Fitting an antibody Fv to an archaeal DUF1699 protein

The site on this target, a DUF1699 family protein from Archaea, posed a problem of mixed chemistry. Its helices carry hydrophobic side chains beside charged and polar ones, so a binder has to cover the former without leaving the latter short of water or hydrogen-bond partners. Nothing here was measured; every structure and outcome was computed.

Target: MKEVFRIIGSEKDLADLNTGEENVHFCFRPSEKNILELVKRCPKLKRIQLPSSYHKTISNTTKMFLNLSNVKLIMGDIWGHRTDIDRFAEIEV

Starting antibody: VH: QVQLQQSGPRLVRPSQTLSLTCAISGDSASISGGLWSWIRQSPSRGLEWLGRTAYKSKWYNDYAVSVKSRITVNPDTSRNQFTLQLNSVTPEDTALYYCAREPSELFTDSDDPGGYWGQGTLVTVSS VL: QSALTQPASVSGSPGQSITISCTGTSSDVVNSDYVNWYQQHPDKAPKVLLYEVSKRLSGVSSRFSGSKSGNTASLTISGLQAEDQADYHCSSEAENEAWVFGGGTKLTVL

Backbone model:
């Protein structure tokens, strides 16, 4: 099943998110502050996808926080997208 | 600004339960607004993290593998404190016990990330 | 055996800079992006100096700085002062543990 993911290419993209976003993909390793801002801004958030290198290095505190927020952390890359232009991707979940 | 005050018995007999309390005070110092942990220190083992509790819509705990079967960390919002219970203690549990607010940008009510420690309680487990 | 290795001791003279290392066995065991540093004077509780490698807590002197390279984090103390004489600990995340600590480093100011 494919879902639509909002591509987050920068911290500016975080500030501009639609509050209704359910699925996001980070093109950079999010800080704990970035995660807090995302979860506060998007109460319907269900999934965060990270590239494998970032997924491996995310903090245990962040994993706990996302679990408590009912947000699934998933591993995956996007390809065929311009992360400086494209705002969305369809990703098999 | 945030102070952690520890209390509890300093001598515990083997096979009994070690029970310590950490009271939280200061400006904007709510137990539901932080990431609260217990750490112990001994000459043979150094510093050891034991477990933590935090609140986000519900209370969660995370415990060190070495003590997971014996430990409970309980928040008490009415007294603004949290407790450590460590069951079935042996002399190897003799240590200086600390409570702490872990530094975190995720579990804080303010721009203060935390990083506060209690004064420490030396607990001896002996007959 | 700790998953984090620190030198047992370091020394320096007032006004000099010193560096204390904290090395994990591998990135699969410890997360070198999430390292804290602590100062502990005799008979006192540890005081958190830095978190997330290099972020200073409020009230911590800018003489304390942190960095990382590979699986090694470093605490640098510039402009050494007599009151910097203490034990210094690092901590990091490890597999199956939220935190593990290094064995500690005794800093002597000569």
């Amino acid at each position: 099943m494919k879902e639509v993911f909002r591509i987050i290419g920068s911290e500016k993209d975080l500030a501009d998110l639609n509050t209704g976003e359910e699925n996001v993909h980070f093109c950079f390793r999010p800080s704990e502050k970035n995660i807090l801002e995302l979860v506060k801004r998007c109460p319907k958030l269900k999934r965060i996808q990270l590239p494998s290198s970032y997924h491996k290095t995310i903090s245990n505190t962040t994993k706990m926080f996302l679990n408590l927020s009912n947000v699934k952390l998933i591993m995956g890359d996007i390809w065929g997208h311009r992360t400086d232009i494209d705002r969305f991707a369809e990703i098999e979940v | 600004q945030v102070q952690l005050q520890q209390s509890g018995p300093r001598l515990v007999r083997p096979s009994q339960t070690l029970s310590l309390t950490c009271a939280i005070s200061g400006d904007s110092a709510s137990i539901s607004g932080g990431l609260w942990s217990w750490i112990r220190q001994s000459p043979s083992r150094g510093l050891e993290w034991l477990g933590r509790t935090a609140y986000k819509s519900k209370w969660y705990n995370d415990y060190a593998v070495s003590v997971k079967s014996r430990i409970t960390v309980n928040p008490d919002t009415s007294r603004n404190q949290f407790t450590l219970q460590l069951n079935s203690v042996t002399p190897e549990d003799t240590a200086l016990y600390y409570c702490a607010r872990e530094p975190s940008e995720l579990f804080t009510d303010s721009d203060d990330p935390g990083g506060y420690w209690g004064q420490g309680t030396l607990v001896t487990v002996s007959s | 055996q700790s998953a984090l290795t620190q030198p047992a001791s370091v020394s320096g003279s007032p006004g000099q800079s010193i560096t204390i290392s904290c090395t994990g066995t591998s990135s699969d065991v410890v997360n070198s992006d999430y390292v804290n540093w602590y100062q502990q004077h005799p008979d006192k509780a540890p005081k958190v100096l830095l978190y997330e490698v290099s972020k200073r807590l409020s009230g911590v002197s800018s003489r304390f700085s942190g960095s990382k390279s590979g699986n090694t984090a470093s605490l640098t103390i510039s402009g050494l002062q007599a009151e910097d004489q203490a034990d210094y600990h690092c901590s990091s995340e490890a597999e199956n543990e939220a935190w593990v600590f290094g064995g500690g480093t005794k800093l002597t100011v000569l």

Numbering runs sequentially along each chain, not by an antibody scheme, and antibody residues are marked heavy or light. Each variant was built on the best design so far.

Variant 1. Heavy L106K came with light Y34T. The leucine, in CDR-H3, had nestled among target E32, I35, L36, T61, T62 and F65, while the tyrosine hydrogen-bonded to target R29. In the computational screen, the pair was predicted to weaken binding greatly and was dropped. No reliable pose emerged. Burying a charge among hydrophobic groups was a likely cost, though losing the tyrosine may have contributed.

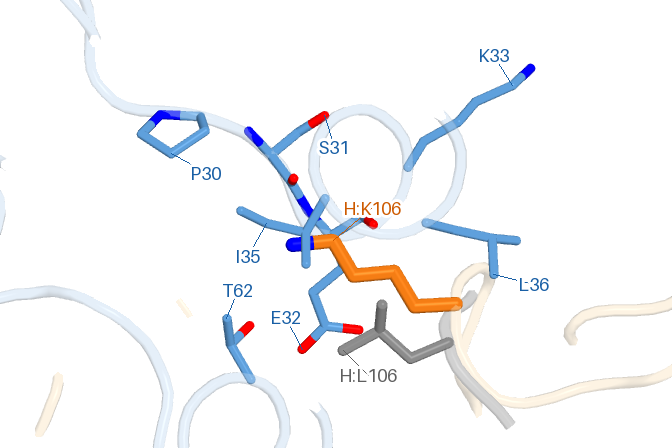
Heavy L106K is laid onto the earlier pose, with the old side chain gray, the new one orange and target residues, including E32, I35 and L36, blue. Throughout, dashed lines are the polar contacts of just the one model drawn; the text counts only contacts that most of the models share.

Variant 2. Heavy F107S and light E93Y replaced a ring lying against target T61, M64, F65 and L68 and a glutamate hydrogen-bonded to the backbone of target N60. With these edits, predicted binding was essentially untouched, and neither was kept. The antibody sat differently, however: the serine had no lasting contact, and the tyrosine reached target D84 and R87. The tie therefore said little about what the original pose needed.

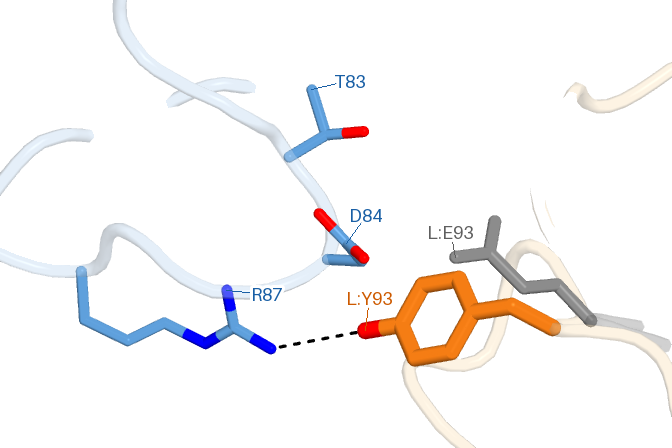
Light E93Y is shown near target T83, D84 and R87, with the old binder laid onto the new pose.

Variant 3. Heavy I31L/Y55V altered CDR-H1 and CDR-H2 residues that had no consistent target contact. Against the best design so far, this was predicted to give a better binder, and both edits were carried forward. Neither new residue engaged the target, but heavy L35, Y60 and E105 gained contacts with target M64, N67 and E32, respectively. The benefit may have come indirectly, through loop shape.

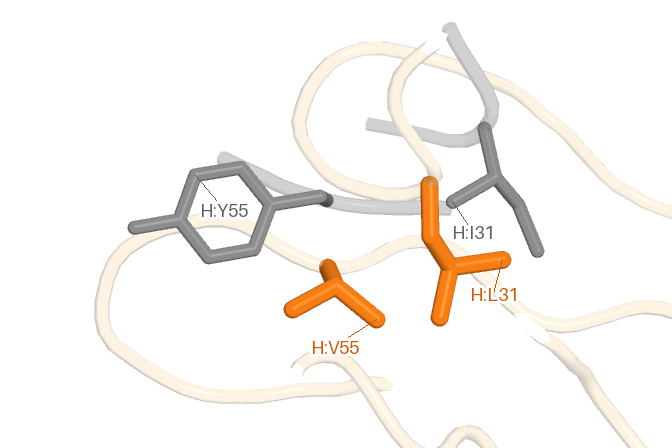
Heavy I31L/Y55V is shown with no target residue near enough to draw.

Variant 4. Heavy K58V/E105K changed a lysine that grazed target L68 and a glutamate resting on target E32. The screen predicted much weaker binding, and the pair was discarded. Both new residues only brushed the target, heavy L106 lost target I35 and T62, and light D33 lost its salt bridge to target R29. A lysine near target E32 looked attractive on paper, but it formed no salt bridge and may have unsettled CDR-H3.

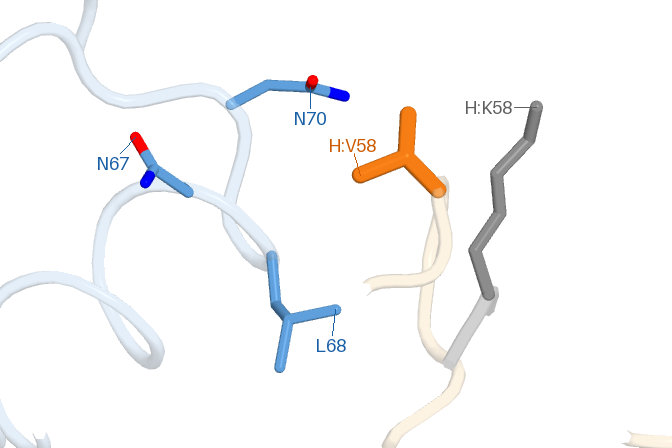
Heavy K58V is shown beside target N67, L68 and N70.

Variant 5. Light E97D/A98S shortened one CDR-L3 side chain and added a hydroxyl to its neighbour; both had only skimmed target N60. The modelling suggested that binding would probably be improved, so both edits were kept. The new residues touched target N60 just as lightly, leaving the gain unexplained by contacts.

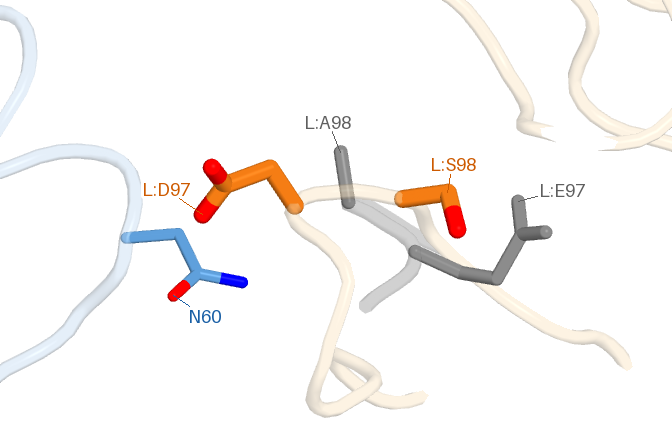
Light E97D/A98S is shown beside target N60.

Variant 6. Heavy W59Y and light E93R replaced a tryptophan at the fringe of target L68 and the glutamate against target S59 and N60. Relative to the best design so far, the predicted result was a far poorer binder, which was set aside. It could not be placed with confidence. A longer, positive side chain plausibly disrupted the backbone hydrogen bond, although the tryptophan may also have supported CDR-H2.

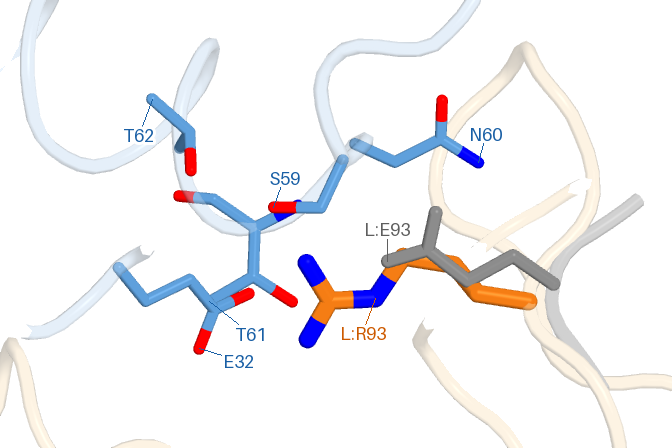
Light E93R is laid onto the earlier pose near target S59, N60 and T61.

Variant 7. Light E93D/A94V shortened that same glutamate and enlarged an alanine that grazed target N60. In the screen, binding was predicted to weaken, and the edits were dropped. The aspartate hydrogen-bonded to target S59 and T61 in a shifted pose, while heavy L35 and A54 lost target M64. Satisfying the shorter side chain may have cost packing elsewhere.

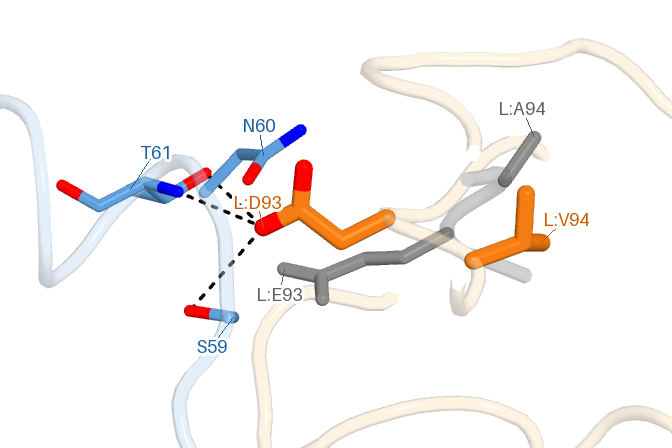
Light E93D/A94V is shown with target S59, N60 and T61.

Variant 8. Heavy T108D, at a position without lasting contact, accompanied light E93S, at the glutamate holding the target N60 backbone. Binding was expected to be compromised, so neither was retained. The aspartate formed a salt bridge with target K40 and the serine a hydrogen bond with target T61, but the pose moved and heavy L106 lost target E32, I35 and T61. The new polar bonds apparently did not repay the lost packing.

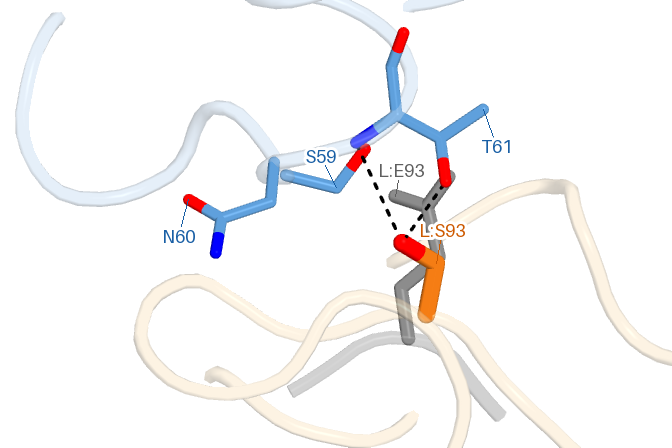
Light E93S is shown near target S59, N60 and T61, with the old binder laid onto the new pose.

Variant 9. Heavy L35W/L106Q replaced the leucine on target M64 and the one seated among target I35, L36 and F65. Compared with the best design so far, this was predicted to leave a much poorer binder and was rejected. The modelling found no dependable arrangement. Even an uncharged polar group may suit that hydrophobic seat poorly, or the tryptophan may have crowded the interface.

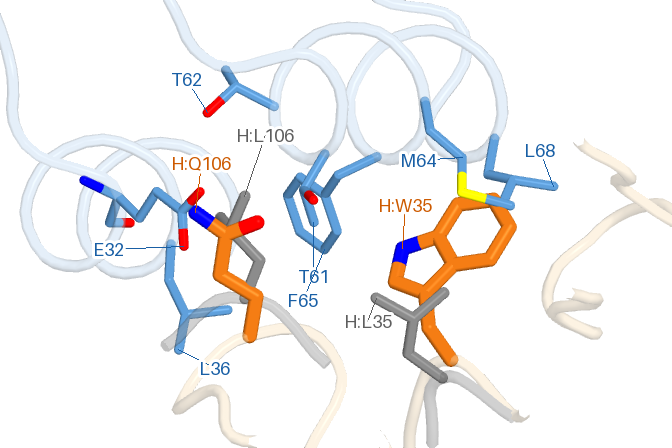
Heavy L35W/L106Q is laid onto the earlier pose near target L36, M64 and F65.

Variant 10. Heavy N61L and light Y34E changed an asparagine that brushed target M64 and the tyrosine contacting target R29, E32 and S59. The screen predicted little change in binding, and the edits were not adopted. The leucine made no stable contact, while the glutamate lay against target S59 and T61, near the like charge of target E32. New hydrogen bonds, including one from heavy S57 to the target L68 backbone, perhaps offset the losses.

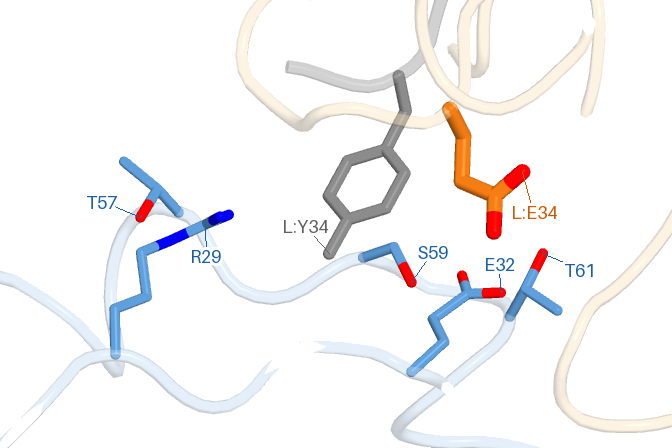
Light Y34E is shown with target R29, E32, S59 and T61.

Variant 11. Heavy S104H and light S98N enlarged two serines, the first in faint contact with target E32 and T61, the second with target N60. By prediction, binding would be severely compromised, and the pair was dropped. The histidine settled on target T61, heavy L106 lost target I35 and T61, and the asparagine remained peripheral. The ring may have displaced the leucine from part of its seat.

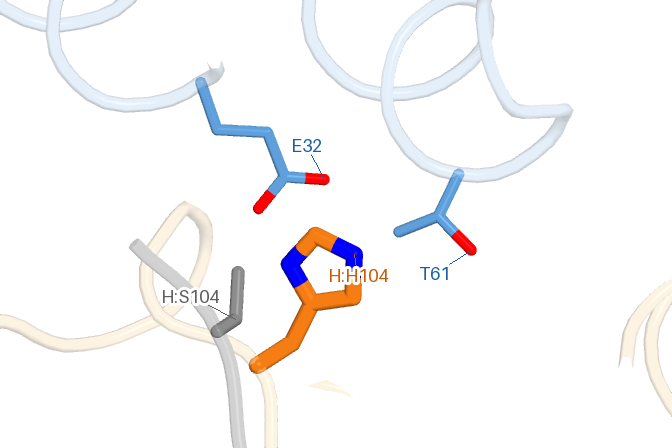
Heavy S104H is shown beside target E32 and T61.

Variant 12. Heavy N61L/L106K revisited the asparagine near target M64 and the leucine among target I35, L36 and F65. Against the best design so far, it was predicted to be a far poorer binder and was discarded. No trustworthy pose was found. Because heavy N61L had been tolerated in variant 10, the lysine was the likelier cause, though it was never tried alone.

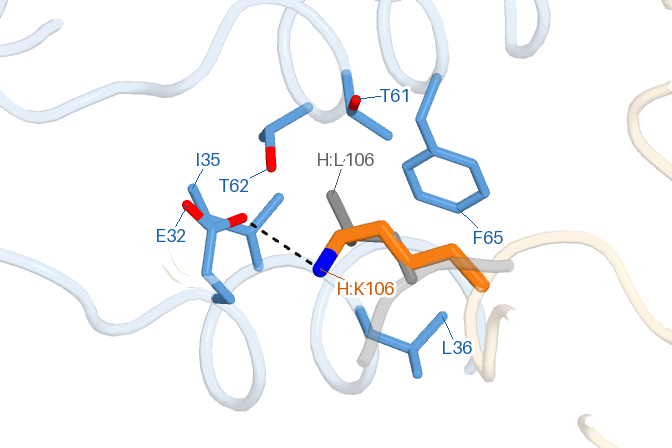
Heavy L106K is shown among target I35, L36, T62 and F65.

Variant 13. Heavy Y60W and light S98T enlarged a ring lying on target M64, N67 and L68 and a serine skimming target N60. In the screen, binding was predicted to stay about the same, so the edits were not kept. Both new residues retained those partners, and heavy K58 and light D97 gained hydrogen bonds to target N67 and N60, respectively. This surface seemed to accept a larger ring without rewarding it.

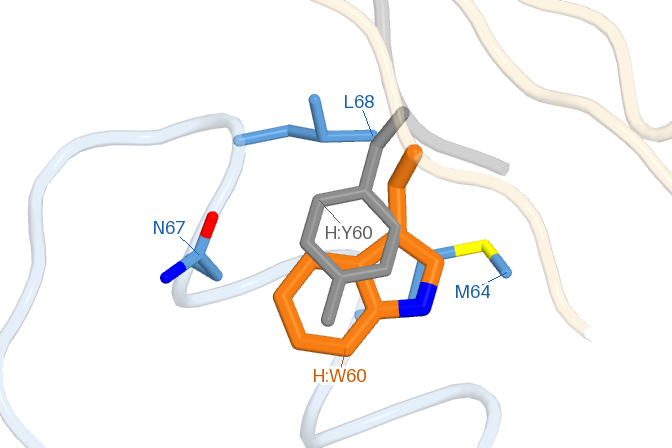
Heavy Y60W is shown against target M64, N67 and L68.

Variant 14. Heavy V55Y and light D97E restored two starting residues, replacing a valine without steady contact and an aspartate that grazed target N60. Binding was expected to suffer greatly, and the valine and aspartate stayed. Contacts at the edited positions were unchanged, but heavy L35 and A54 lost target M64. As in variant 3, an indirect effect on loop shape was plausible, without revealing which edit mattered.

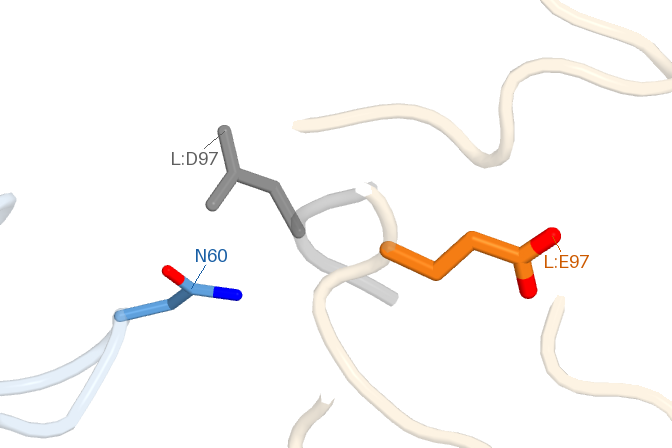
Light D97E is shown beside target N60.

Variant 15. Heavy F107W and light E93N changed the ring on target T61, M64, F65 and L68 and the glutamate at the target N60 backbone. Next to the best design so far, this was predicted to be a much poorer binder and was dropped. The tryptophan kept most of the packing and hydrogen-bonded to the target T61 backbone, but the asparagine scarcely reached target S59, and heavy R52 lost its hydrogen bond to target T61. Extra bulk, the missing glutamate or both could have been responsible.

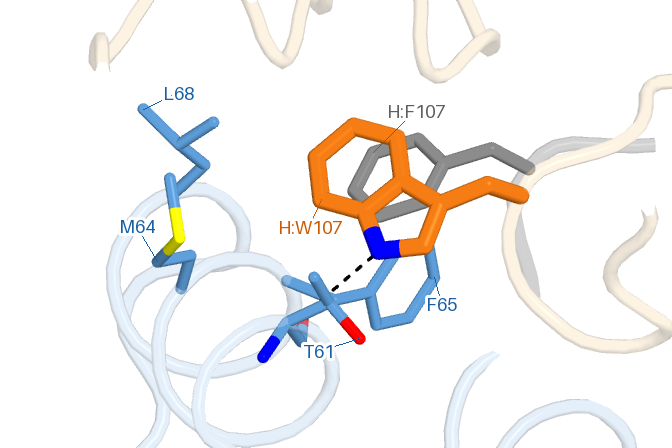
Heavy F107W is shown with target T61, M64, F65 and L68.

Variant 16. Heavy K56Q and light W99R replaced a lysine that brushed target F65, L68 and S69 and a tryptophan with no consistent contact. The screen predicted stronger binding, and both edits were kept. The glutamine rested on target L68, while the arginine found no steady partner. Heavy D62 gained contact with target M64, and light S98 hydrogen-bonded to target N60. A neutral side chain may suit this hydrophobic edge better, though a rearranged CDR-L3 could also have helped.

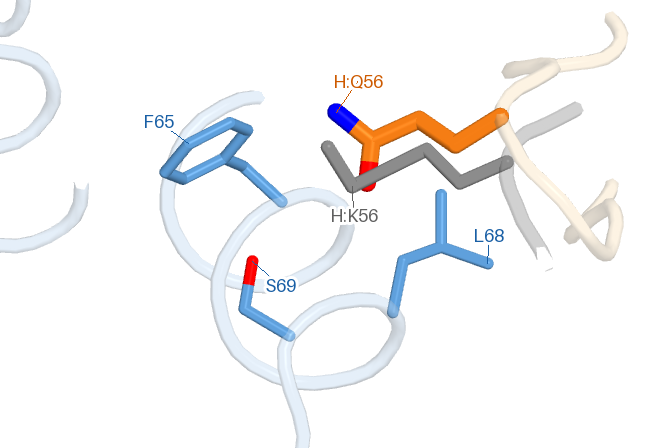
Heavy K56Q is shown beside target F65, L68 and S69.

Variant 16 was the best design overall, carrying heavy I31L/Y55V/K56Q and light E97D/A98S/W99R. It was predicted to bind far better than the starting antibody, with moderate confidence in the modelled interface.

Final antibody: VH: QVQLQQSGPRLVRPSQTLSLTCAISGDSASLSGGLWSWIRQSPSRGLEWLGRTAVQSKWYNDYAVSVKSRITVNPDTSRNQFTLQLNSVTPEDTALYYCAREPSELFTDSDDPGGYWGQGTLVTVSS VL: QSALTQPASVSGSPGQSITISCTGTSSDVVNSDYVNWYQQHPDKAPKVLLYEVSKRLSGVSSRFSGSKSGNTASLTISGLQAEDQADYHCSSEAENDSRVFGGGTKLTVL

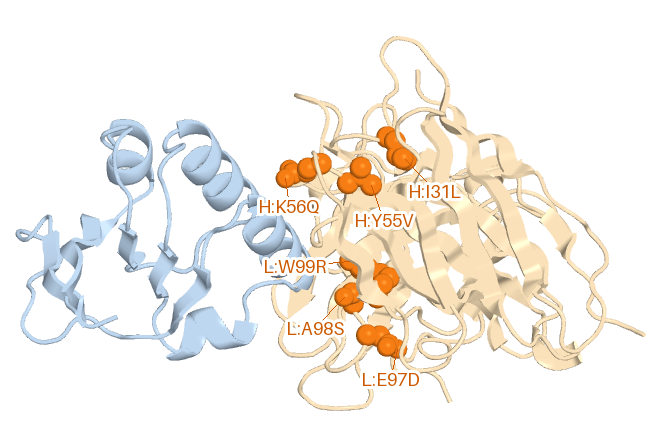
The final complex shows the target in pale blue and the binder in pale orange, with side chains that differ from the start as orange spheres.

For this target, the predictions favored a hydrophobic centre: leucine at heavy 106 against target I35, L36 and F65, phenylalanine at heavy 107 on target F65 and L68, and tyrosine or tryptophan at heavy 60 over target M64, N67 and L68. Around it they favored polar partners, with heavy R52 bonded to target T61, light D33 paired with target R29, and a glutamate at light 93 reaching the target N60 backbone.

The predicted gains came from positions with little or no direct contact, although paired edits left individual contributions uncertain. The predictions argued against polar or charged residues at heavy 106, and against nearby changes that loosened its packing, even when new hydrogen bonds or salt bridges appeared. They also discouraged replacing light E93, since every such variant either fared worse or only tied in a different pose.